# Mutating a minibinder against an Ead/Ea22-like protein

The starting design is an 85-residue helical minibinder that lays its first two helices against the helices of its target, an Ead/Ea22-like family protein from Enterobacteriaceae. The target sequence used here may be a single domain of that protein. All structures are computed, and each outcome is a predicted change in binding that has not been measured.

Target sequence: MTEKEQRTALRDEAAALLEQAEALLTELTDGYTEEKDGTFSACHPHNGFASVIRQISSLRKPLARAKV

Starting design: SRKERLIRFFKTVLKAYEELFQLGEYKALNELYNAARELAKSQRTIDSKFVKLAKIFEKYDETQGENSPEDQLEALKELLEILEQ

The two are predicted to dock like this:
């Protein structure tokens, strides 16, 4: 496997991991919002989950442009 | 559980961090570290059992500039060690 092929695979794996991290955090957020009707407010602005999800999501464009 | 989901999240983040480090994507590294730090610090306000997570970053935040990639990696590893206790 060439160095370019190795770096391309690494870039693609990193992008997939970021997508997975975003999904895991969204899953945590959904658990909180599901309780809102009786007990829960995980999406409350002070929790910071939405901001962190956006930060992770914003990494994918620069990564797609990474030199291999 | 919430603890288990947080462990999976931070394991995924750590692996992504290590791969971005190998790629030399240092701006992405710093952004990923800051997102992880922000999440870890927010958990203190949700559940007092997670006070230790926020305290990890206090010693790294004492620098007057950005932490090195090596320091950020160590902070993320320490975070996982505490979560897995």
């Amino acid at each position: 496997m060439t160095e370019k092929e190795q770096r391309t695979a690494l870039r693609d794996e990193a992008a997939a991991l970021l997508e997975q991290a975003e999904a895991l955090l969204t899953e945590l957020t959904d658990g909180y919002t599901e309780e809102k009707d009786g007990t829960f407010s995980a999406c409350h602005p002070h929790n910071g989950f939405a901001s962190v999800i956006r930060q992770i999501s914003s990494l994918r464009k620069p990564l797609a442009r990474a030199k291999v | 559980s919430r603890k288990e989901r947080l462990i999976r999240f931070f394991k995924t983040v750590l692996k992504a961090y290590e791969e971005l480090f190998q790629l030399g994507e240092y701006k992405a590294l710093n952004e990923l570290y800051n997102a992880a730090r922000e999440l870890a610090k927010s958990q203190r306000t949700i559940d007092s059992k997670f006070v230790k997570l926020a305290k990890i970053f206090e010693k790294y935040d004492e620098t007057q500039g950005e932490n090195s990639p090596e320091d950020q990696l160590e902070a993320l590893k320490e975070l996982l060690e505490i979560l897995e206790q």

Binder helix 1 runs along the target from Leu28 to Arg7. Near one end, binder Phe9 sits among target Ala21, Leu24, Leu25 and Ile56. Further along, binder Ala16 and Leu20 meet target Leu17, Leu18, Ala14 and Leu63, and binder Leu23 reaches target Arg7, Leu10 and Arg11. Binder helix 2 covers the adjoining surface, with Leu32 on target Leu18 and Leu59, and Glu38 and Leu39 on the stretch from target Phe49 to Gln55. The interface is mostly hydrophobic, with polar residues along its edges.

Each round mutates the current lead, the best design up to that point, and is compared with it. All mutations are in the binder.

Round 1. The mutation is E19R, in helix 1. Glu19 touches target Leu10 and hydrogen-bonds to the backbone of Ala14, while lying against the like-charged target Glu13. The swap is predicted to strengthen binding, and it becomes the current lead. Arg19 forms a salt bridge with target Glu13 and lays its side chain along Leu10, Ala14 and Leu17. Elsewhere, binder Lys15 gives up its own salt bridge to Glu13, and binder Glu38 gains a hydrogen bond to target Ser51. The likely benefit is that repulsion turns into attraction, while arginine's long aliphatic stem suits the nonpolar surface around the charge.

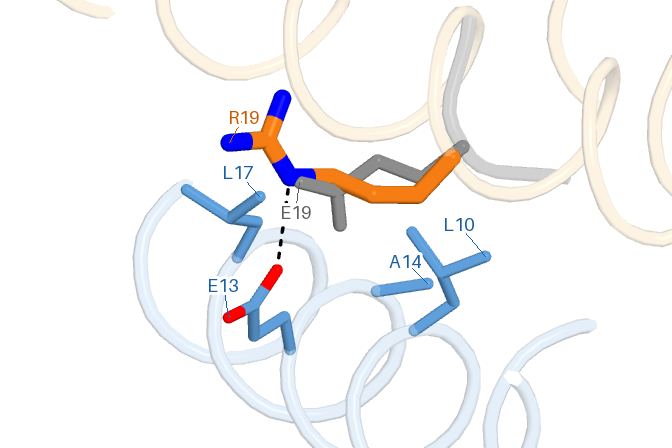
E19R beside target Leu10, Glu13, Ala14 and Leu17, with the old side chain in gray, the new one in orange and the target's residues in blue. Throughout, dashed lines are the polar contacts of just the one model drawn; the discussion ignores those that don't recur across predictions.

Round 2. Next comes R5G + A28I + L39Q. In helix 1, Arg5 has a salt bridge to target Glu27 and rests on Leu28. In helix 2, Ala28 only grazes target Leu59, while Leu39 contacts target Leu25, Phe49 and Val52. Together the mutations are predicted to strengthen binding, and all three are carried forward. Ile28 now reaches target Leu59, Pro62 and Leu63, Gln39 keeps the leucine's partners, and Gly5 gives up the salt bridge and most of its contact. Isoleucine covering a hydrophobic patch that alanine could hardly reach is the most plausible source of the gain, though the three mutations are not separated.

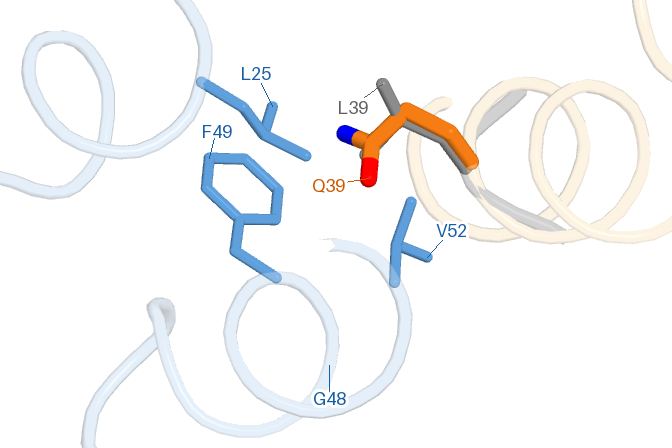
L39Q with target Leu25, Gly48, Phe49 and Val52.

Round 3. L20K replaces a helix 1 leucine that lies against target Ala14 and Leu63. This is predicted to weaken binding severely, and the variant is dropped. No reliable bound arrangement emerges, so there are no new contacts to read. The probable trouble is a charged amine placed on a nonpolar patch, where it would have to shed water with no acidic partner to compensate.

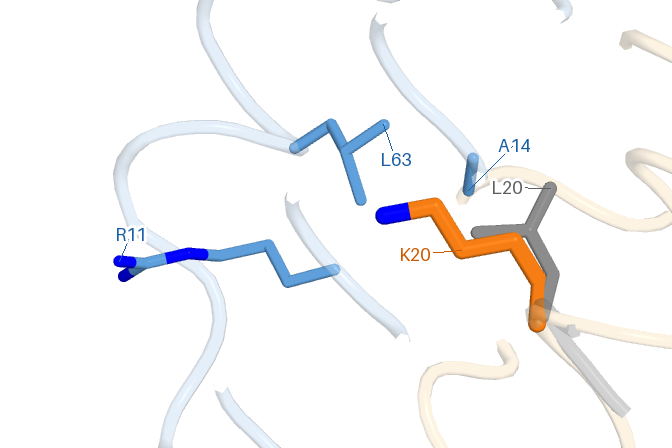
L20K laid onto the earlier design's pose, with target Arg11, Ala14 and Leu63.

Round 4. L32Y + A35M enlarges two side chains on helix 2. Leu32 bridges target Leu18 and Leu59, and Ala35 sits against target Gln55. Predicted binding weakens sharply, so neither is kept. Tyr32 holds Leu18 but loses Leu59, and Met35 turns to target Val52 and Ile56. Binder Glu38 also loses its hydrogen bond to Gln55, and Gln39 comes off target Leu25. The added bulk may keep helix 2 from seating closely, although either mutation could be responsible.

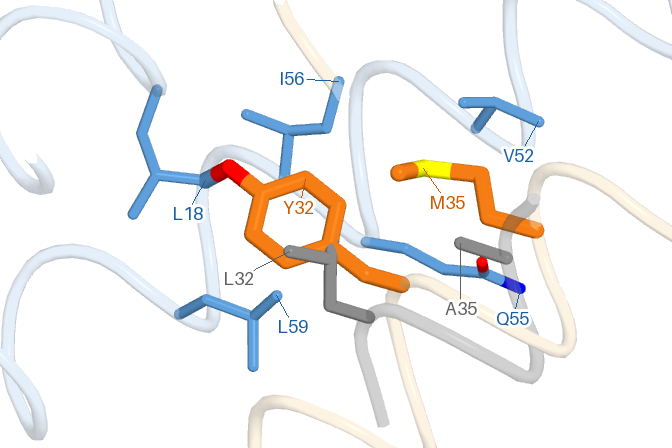
A35M and L32Y among target Leu18, Val52, Gln55, Ile56 and Leu59.

Round 5. Q39W puts a large aromatic where Gln39 touches target Leu25, Phe49 and Val52. Binding is predicted to stay about the same, and the current lead stands. Trp39 keeps Phe49 and Val52 and trades Leu25 for Gly48. Binder Leu6 picks up target Phe49, while binder Leu23 loses target Leu10 and Glu38 loses its hydrogen bond to Gln55. Position 39 seems open enough to accommodate a big ring without gaining anything from it overall.

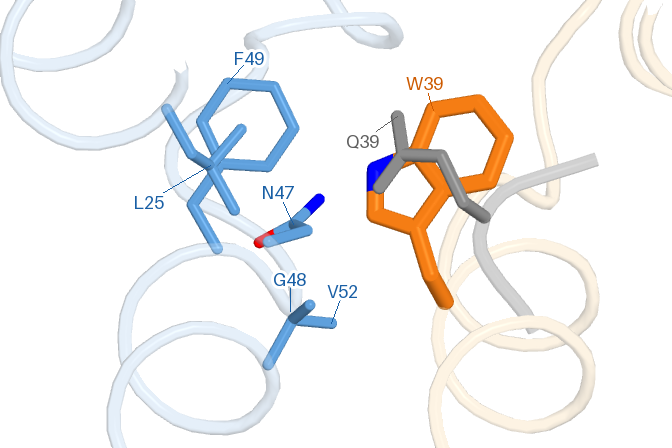
Q39W near target Leu25, Asn47, Gly48, Phe49 and Val52.

Round 6. F9D + R19S alters two positions in helix 1. Phe9 is nestled against target Ala21, Leu25 and Ile56, and Arg19 pairs with target Glu13 while covering Leu10, Ala14 and Leu17. The pair is predicted to weaken binding drastically and is set aside. The complex can no longer be modelled with confidence. Aspartate would bring a charge into a hydrophobic pocket, and serine can neither make the salt bridge nor span the surface around it, so both are reasonable suspects.

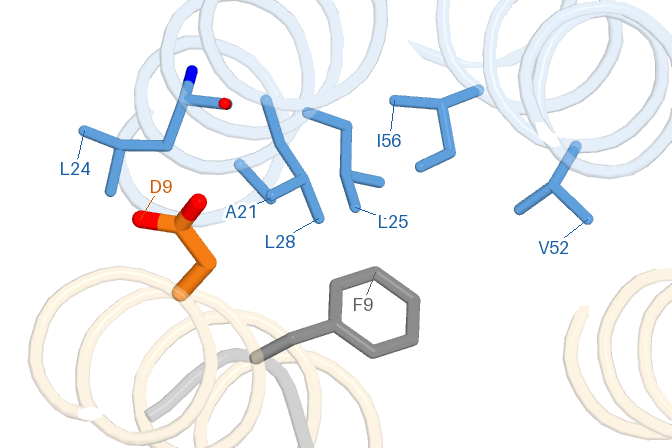
F9D with target Ala21, Leu24, Leu25, Leu28, Val52 and Ile56.

Round 7. The mutations are L23Y + E38T. Leu23 makes a backbone hydrogen bond to target Arg7 and contacts Arg7, Leu10 and Arg11, while Glu38 touches target Val52 and hydrogen-bonds to Gln55. The prediction is weaker binding, and the current lead is retained. Tyr23 preserves the leucine's contacts, adds target Ala66 and hydrogen-bonds to the backbone of Lys67, but binder Glu25 loses Ala66. Thr38 keeps only Val52. Threonine is probably too short for the glutamate's polar contacts, though the cost could also lie with the tyrosine, whose new contacts come with losses nearby.

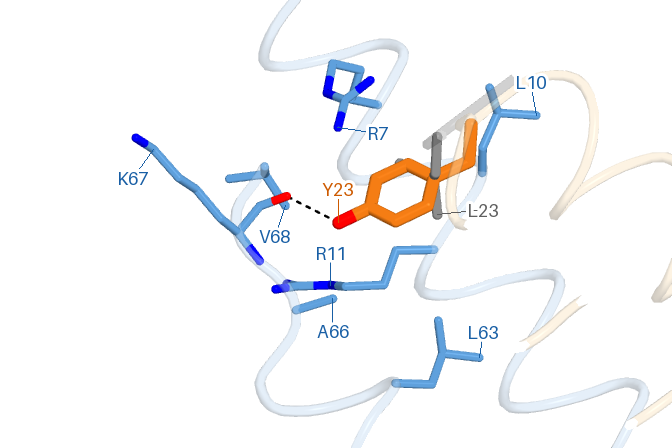
L23Y with target Arg7, Leu10, Arg11, Leu63, Ala66, Lys67 and Val68.

Round 8. F9P + A35I + Q39E touches both binding helices. Phe9 contacts target Ala21, Leu25 and Ile56, Ala35 contacts Gln55, and Gln39 contacts Leu25, Phe49 and Val52. Predicted binding is essentially unchanged, and nothing is carried forward. Pro9 lies on target Leu24 and Leu25, Ile35 on Val52 and Gln55, and Glu39 on Val52 alone. Binder Leu6 gains target Phe49, and the hydrogen bond from Glu38 to Gln55 goes. This is surprising, since proline usually disturbs a helix and fills far less space than phenylalanine. Ile35 may compensate, but the contacts do not fully explain the result.

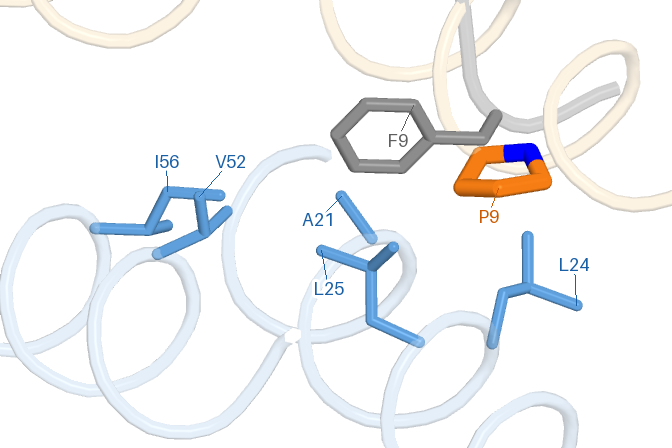
F9P with target Ala21, Leu24, Leu25, Val52 and Ile56.

Round 9. L6D + L23F changes opposite ends of helix 1, where Leu6 rests on target Leu28 and Leu23 meets target Arg7, Leu10 and Arg11. No appreciable change in binding is predicted, so the current lead stays. Asp6 makes only glancing contact with Leu28. Phe23 retains the leucine's contacts, including the backbone hydrogen bond, and extends to target Ala66 and Val68. As with tyrosine, binder Glu25 loses Ala66, and Glu38 again loses its bond to target Gln55. An aromatic ring apparently fits at 23, though any benefit could be masked by the aspartate.

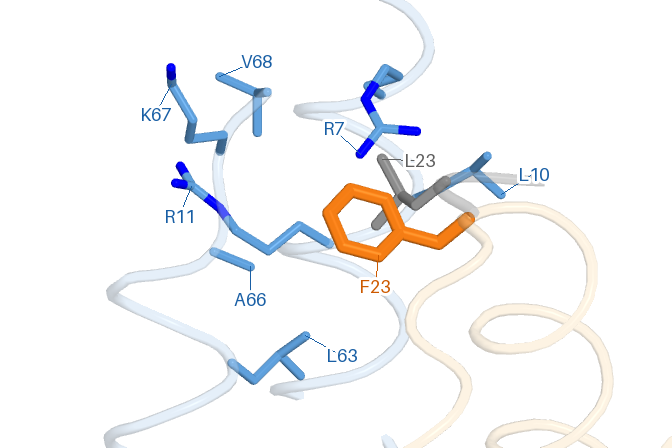
L23F with target Arg7, Leu10, Arg11, Leu63, Ala66, Lys67 and Val68.

Round 10. K41I + Q43K falls at the end of helix 2 and in the following loop. Lys41 has no consistent contact with the target, and Gln43 just brushes target Phe49. The combination is predicted to strengthen binding and becomes the current lead. Neither Ile41 nor Lys43 settles against the target, so direct contacts do not account for the gain. An effect on the binder's own conformation near the end of the helix is possible, but that is conjecture.

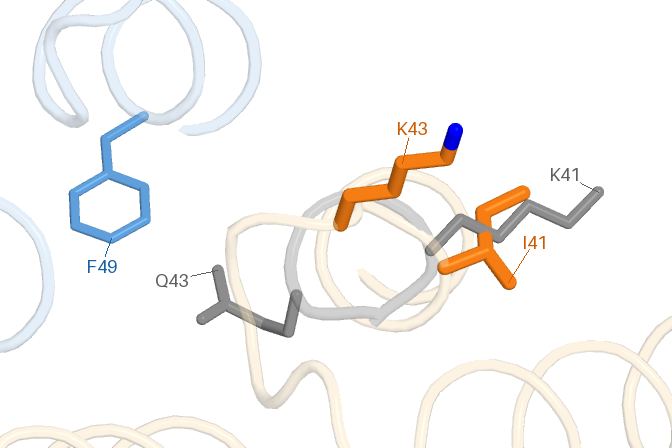
Q43K and K41I, with target Phe49.

Round 11. F9V + R19K + L23Q makes three changes along helix 1. Phe9 occupies the pocket at target Ala21, Leu25 and Ile56, Arg19 holds the salt bridge to Glu13, and Leu23 sits on Arg7, Leu10 and Arg11. A large weakening of binding is predicted, and the set is discarded. There is no dependable model of the complex to inspect. Valine is smaller than phenylalanine, lysine keeps the charge but lacks the broad guanidinium group, and glutamine is more polar than leucine. Several modest losses may add up, and the tolerance of proline in round 8 cautions against blaming size at position 9 alone.

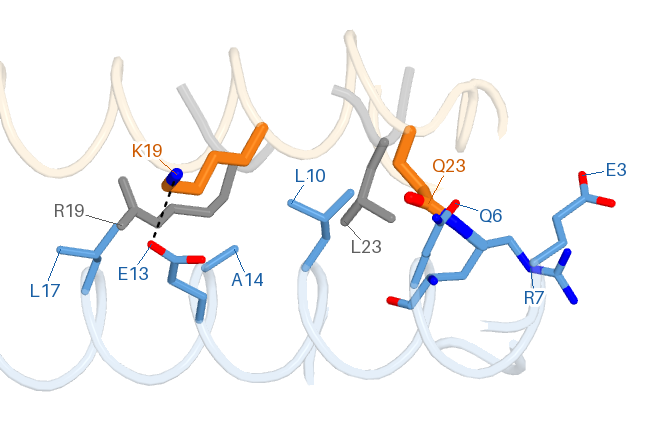
R19K and L23Q with target Glu3, Gln6, Arg7, Leu10, Glu13, Ala14 and Leu17.

Round 12. The set is K15D + E38D + L53A. Lys15 leans on target Leu17, and Glu38 hydrogen-bonds to target Ser51 and Gln55 while touching Val52. Leu53, in helix 3, has no regular contact with the target. These mutations are predicted to weaken binding and are not kept. Asp15 still touches Leu17 and Ala53 remains out of contact, but Asp38 loses the hydrogen bonds and only skims Gln55. Binder Gln39 also slips off target Leu25. Being a methylene shorter plausibly leaves aspartate unable to reach the glutamate's partners, but its share of the loss is not isolated.

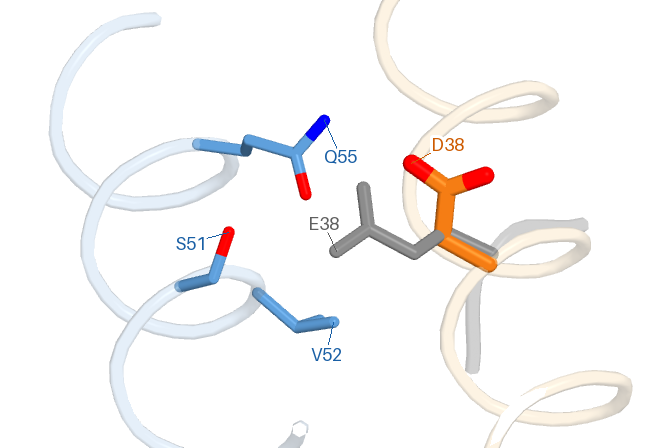
E38D with target Ser51, Val52 and Gln55.

Round 13. K15D + K55R + K59E repeats the charge reversal at Lys15, which touches target Leu17, alongside changes to two helix 3 lysines that do not engage the target. Binding is predicted to hold about level, leaving the current lead in place. Asp15 keeps Leu17, and Arg55 and Glu59 make no lasting contact. The positive charge at 15 thus looks dispensable, perhaps because Arg19 has taken over target Glu13. This points toward the other two mutations as the cause of the loss in round 12.

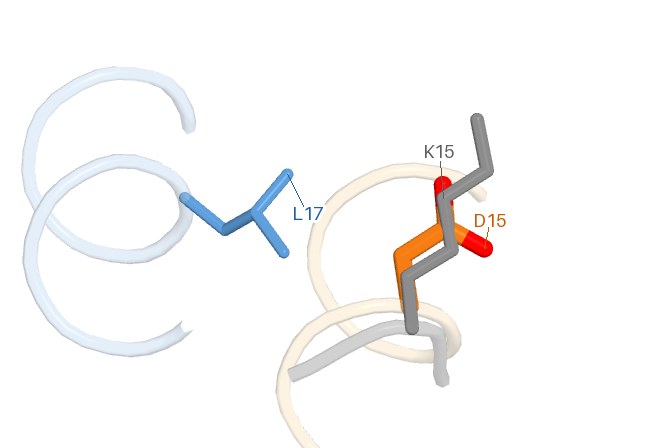
K15D beside target Leu17.

Round 14. L53A now appears alone, trimming a helix 3 leucine that has no steady partner on the target. It is predicted to weaken binding, and the leucine stays. Ala53 does not touch the target either, yet binder Gln39 again loses target Leu25, while Lys43 comes to rest on target Phe49. Leu53 probably supports the binder's own core, and through it the placement of helix 2. This mutation could explain round 12 by itself, which leaves the cost of E38D uncertain.

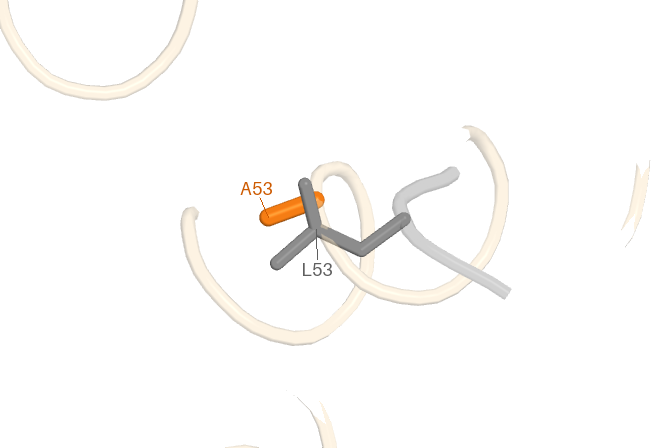
L53A, with no target residue close enough to be drawn.

Round 15. The mutations are L23M + E31M + L32Q. Leu23 contacts target Arg7, Leu10 and Arg11, Glu31 lies on target Leu59, and Leu32 spans Leu18 and Leu59. The variant is predicted to weaken binding greatly and goes no further. It yields no trustworthy pose. Methionine is a fairly conservative replacement at 23 and should suit the leucine facing 31, so suspicion falls mainly on Gln32, a polar amide between two target leucines. Both variants that replace Leu32 fare very poorly, though each carries other mutations.

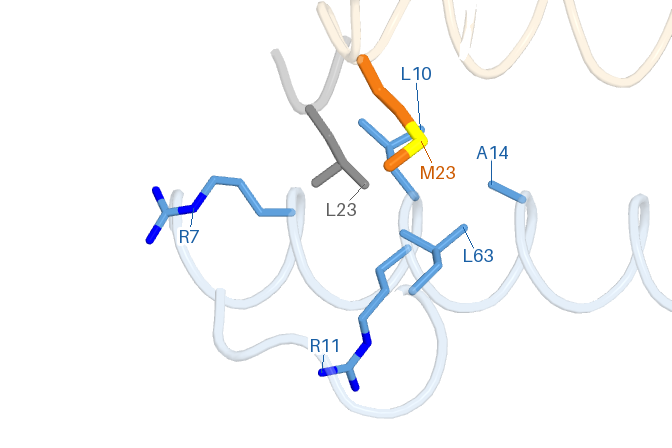
L23M with target Arg7, Leu10, Arg11, Ala14 and Leu63.

Round 16. In L6I + T12K + I28V, the original Leu6 touches target Leu28, Thr12 sits on Leu17, Gln20 and Ala21, and Ile28 covers Leu59, Pro62 and Leu63. Predicted binding weakens steeply, and all three are rejected. The binder shifts on the target. Lys12 hydrogen-bonds to Gln20 but leaves Leu17, Ile6 only brushes Leu28 and Phe49, and Val28 keeps just a trace of contact with Leu59. The retreat at 28 fits the idea that isoleucine's reach helped in round 2, although a long, charged residue at 12 could equally have dislodged helix 1.

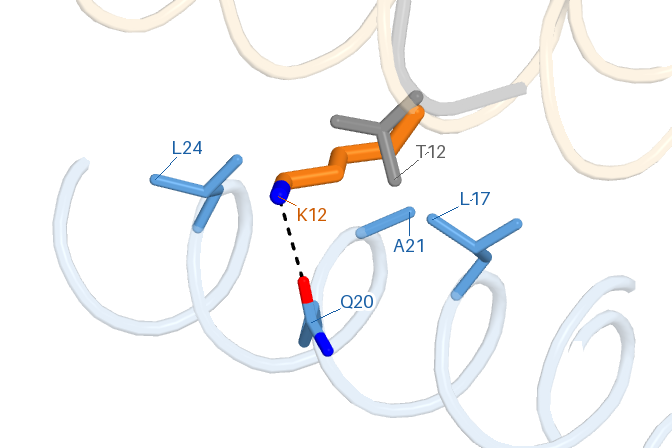
T12K with target Leu17, Gln20, Ala21 and Leu24.

Round 17. Y60A removes an aromatic ring from helix 3, at a position with no persistent target contact. The predicted effect on binding is negligible, and the current lead is unchanged. Ala60 likewise stays clear of the target. Unlike Leu53, this side chain seems unnecessary for holding the binding helices in place.

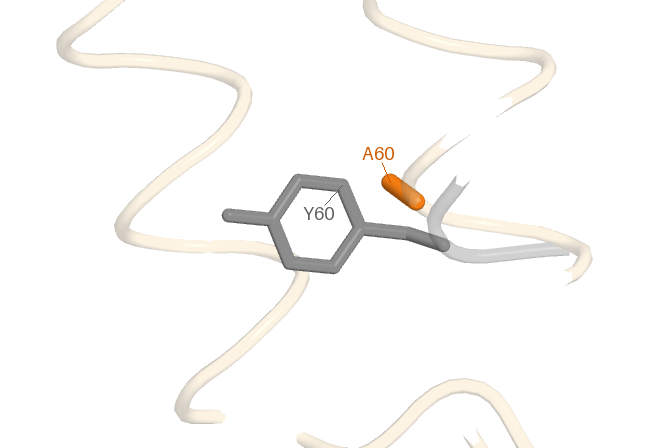
Y60A, which has no target residue near enough to show.

Round 18. Here the mutations are L6W + T12F + E31Q. Leu6 rests on target Leu28, Thr12 on Leu17, Gln20 and Ala21, and Glu31 on Leu59. They are predicted to weaken binding and are left behind. Trp6 spreads over target Leu25, Leu28 and Phe49, Phe12 adds Leu24 to the threonine's partners, and Gln31 stays on Leu59, while binder Gln39 loses Leu25. A wider footprint therefore need not be a better one. The rings may crowd the interface, but the contacts give no clear cause.

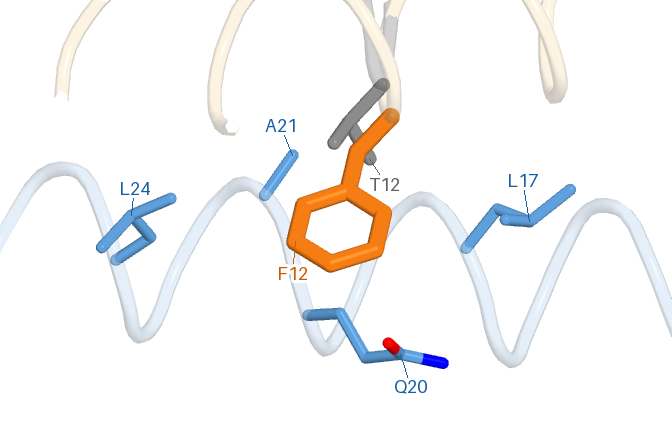
T12F with target Leu17, Gln20, Ala21 and Leu24.

Round 19. R2A + F9Y + A35T replaces Arg2, which lightly touches target Leu28 and Tyr32, Phe9, in its pocket at Ala21, Leu25 and Ile56, and Ala35, against Gln55. Weaker binding is predicted, so the current lead holds. Tyr9 and Thr35 keep their predecessors' partners, and Ala2 only grazes Leu28. Binder Glu38 loses target Val52, and Gln39 loses Leu25. Both Tyr9 and Thr35 bring a hydroxyl into largely nonpolar surroundings without a new hydrogen bond to the target, which may be the cost.

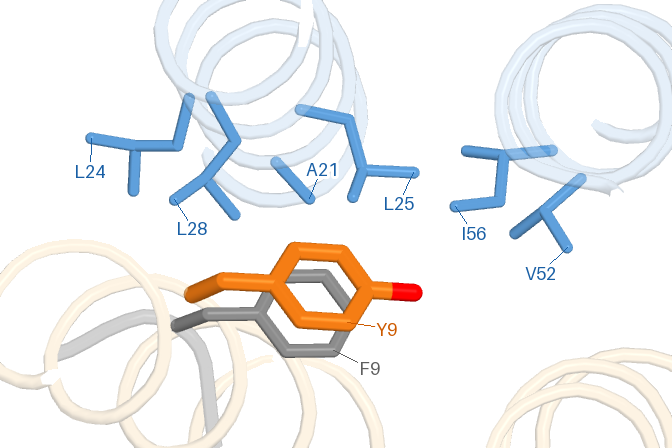
F9Y with target Ala21, Leu24, Leu25, Leu28, Val52 and Ile56.

The best design overall is the one from round 10, carrying R5G + E19R + A28I + L39Q + K41I + Q43K. It is predicted to bind far more strongly than the starting design, and its interface is modelled with confidence.

Final design: SRKEGLIRFFKTVLKAYERLFQLGEYKILNELYNAAREQAISKRTIDSKFVKLAKIFEKYDETQGENSPEDQLEALKELLEILEQ

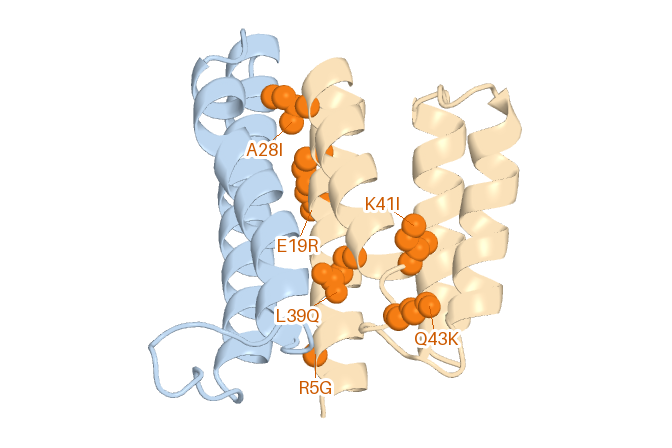
The whole final complex, with the target in pale blue, the binder in pale orange and the side chains that differ from the start as orange spheres.

For this target, the predictions favor a close-fitting hydrophobic center carried by binder helices 1 and 2. The clearest evidence, from single mutations, supports leucine at binder position 20 against target Ala14 and Leu63, arginine at 19 to pair with target Glu13, and leucine at 53 behind the interface. Mutations made in combination suggest keeping leucine at 32 between target Leu18 and Leu59, isoleucine at 28 to reach Leu59, Pro62 and Leu63, and a compact residue such as threonine at 12. Phenylalanine is the safest choice at 9, against target Ala21, Leu25 and Ile56, although proline passes in one combination.

Toward the edges, the predictions favor a nonpolar residue such as leucine or phenylalanine at binder position 23. They lean toward glutamate at 38, facing target Ser51 and Gln55, though its bond to Gln55 is sometimes lost without penalty. Positions 15, 39, 55, 59 and 60 look permissive, and Ile41 with Lys43 helps for reasons the contacts do not reveal. The things to avoid are an acid at 19 next to target Glu13, charged or polar groups on the hydrophobic patches, hollowing out the binder's core, and adding bulk merely to touch more of the target.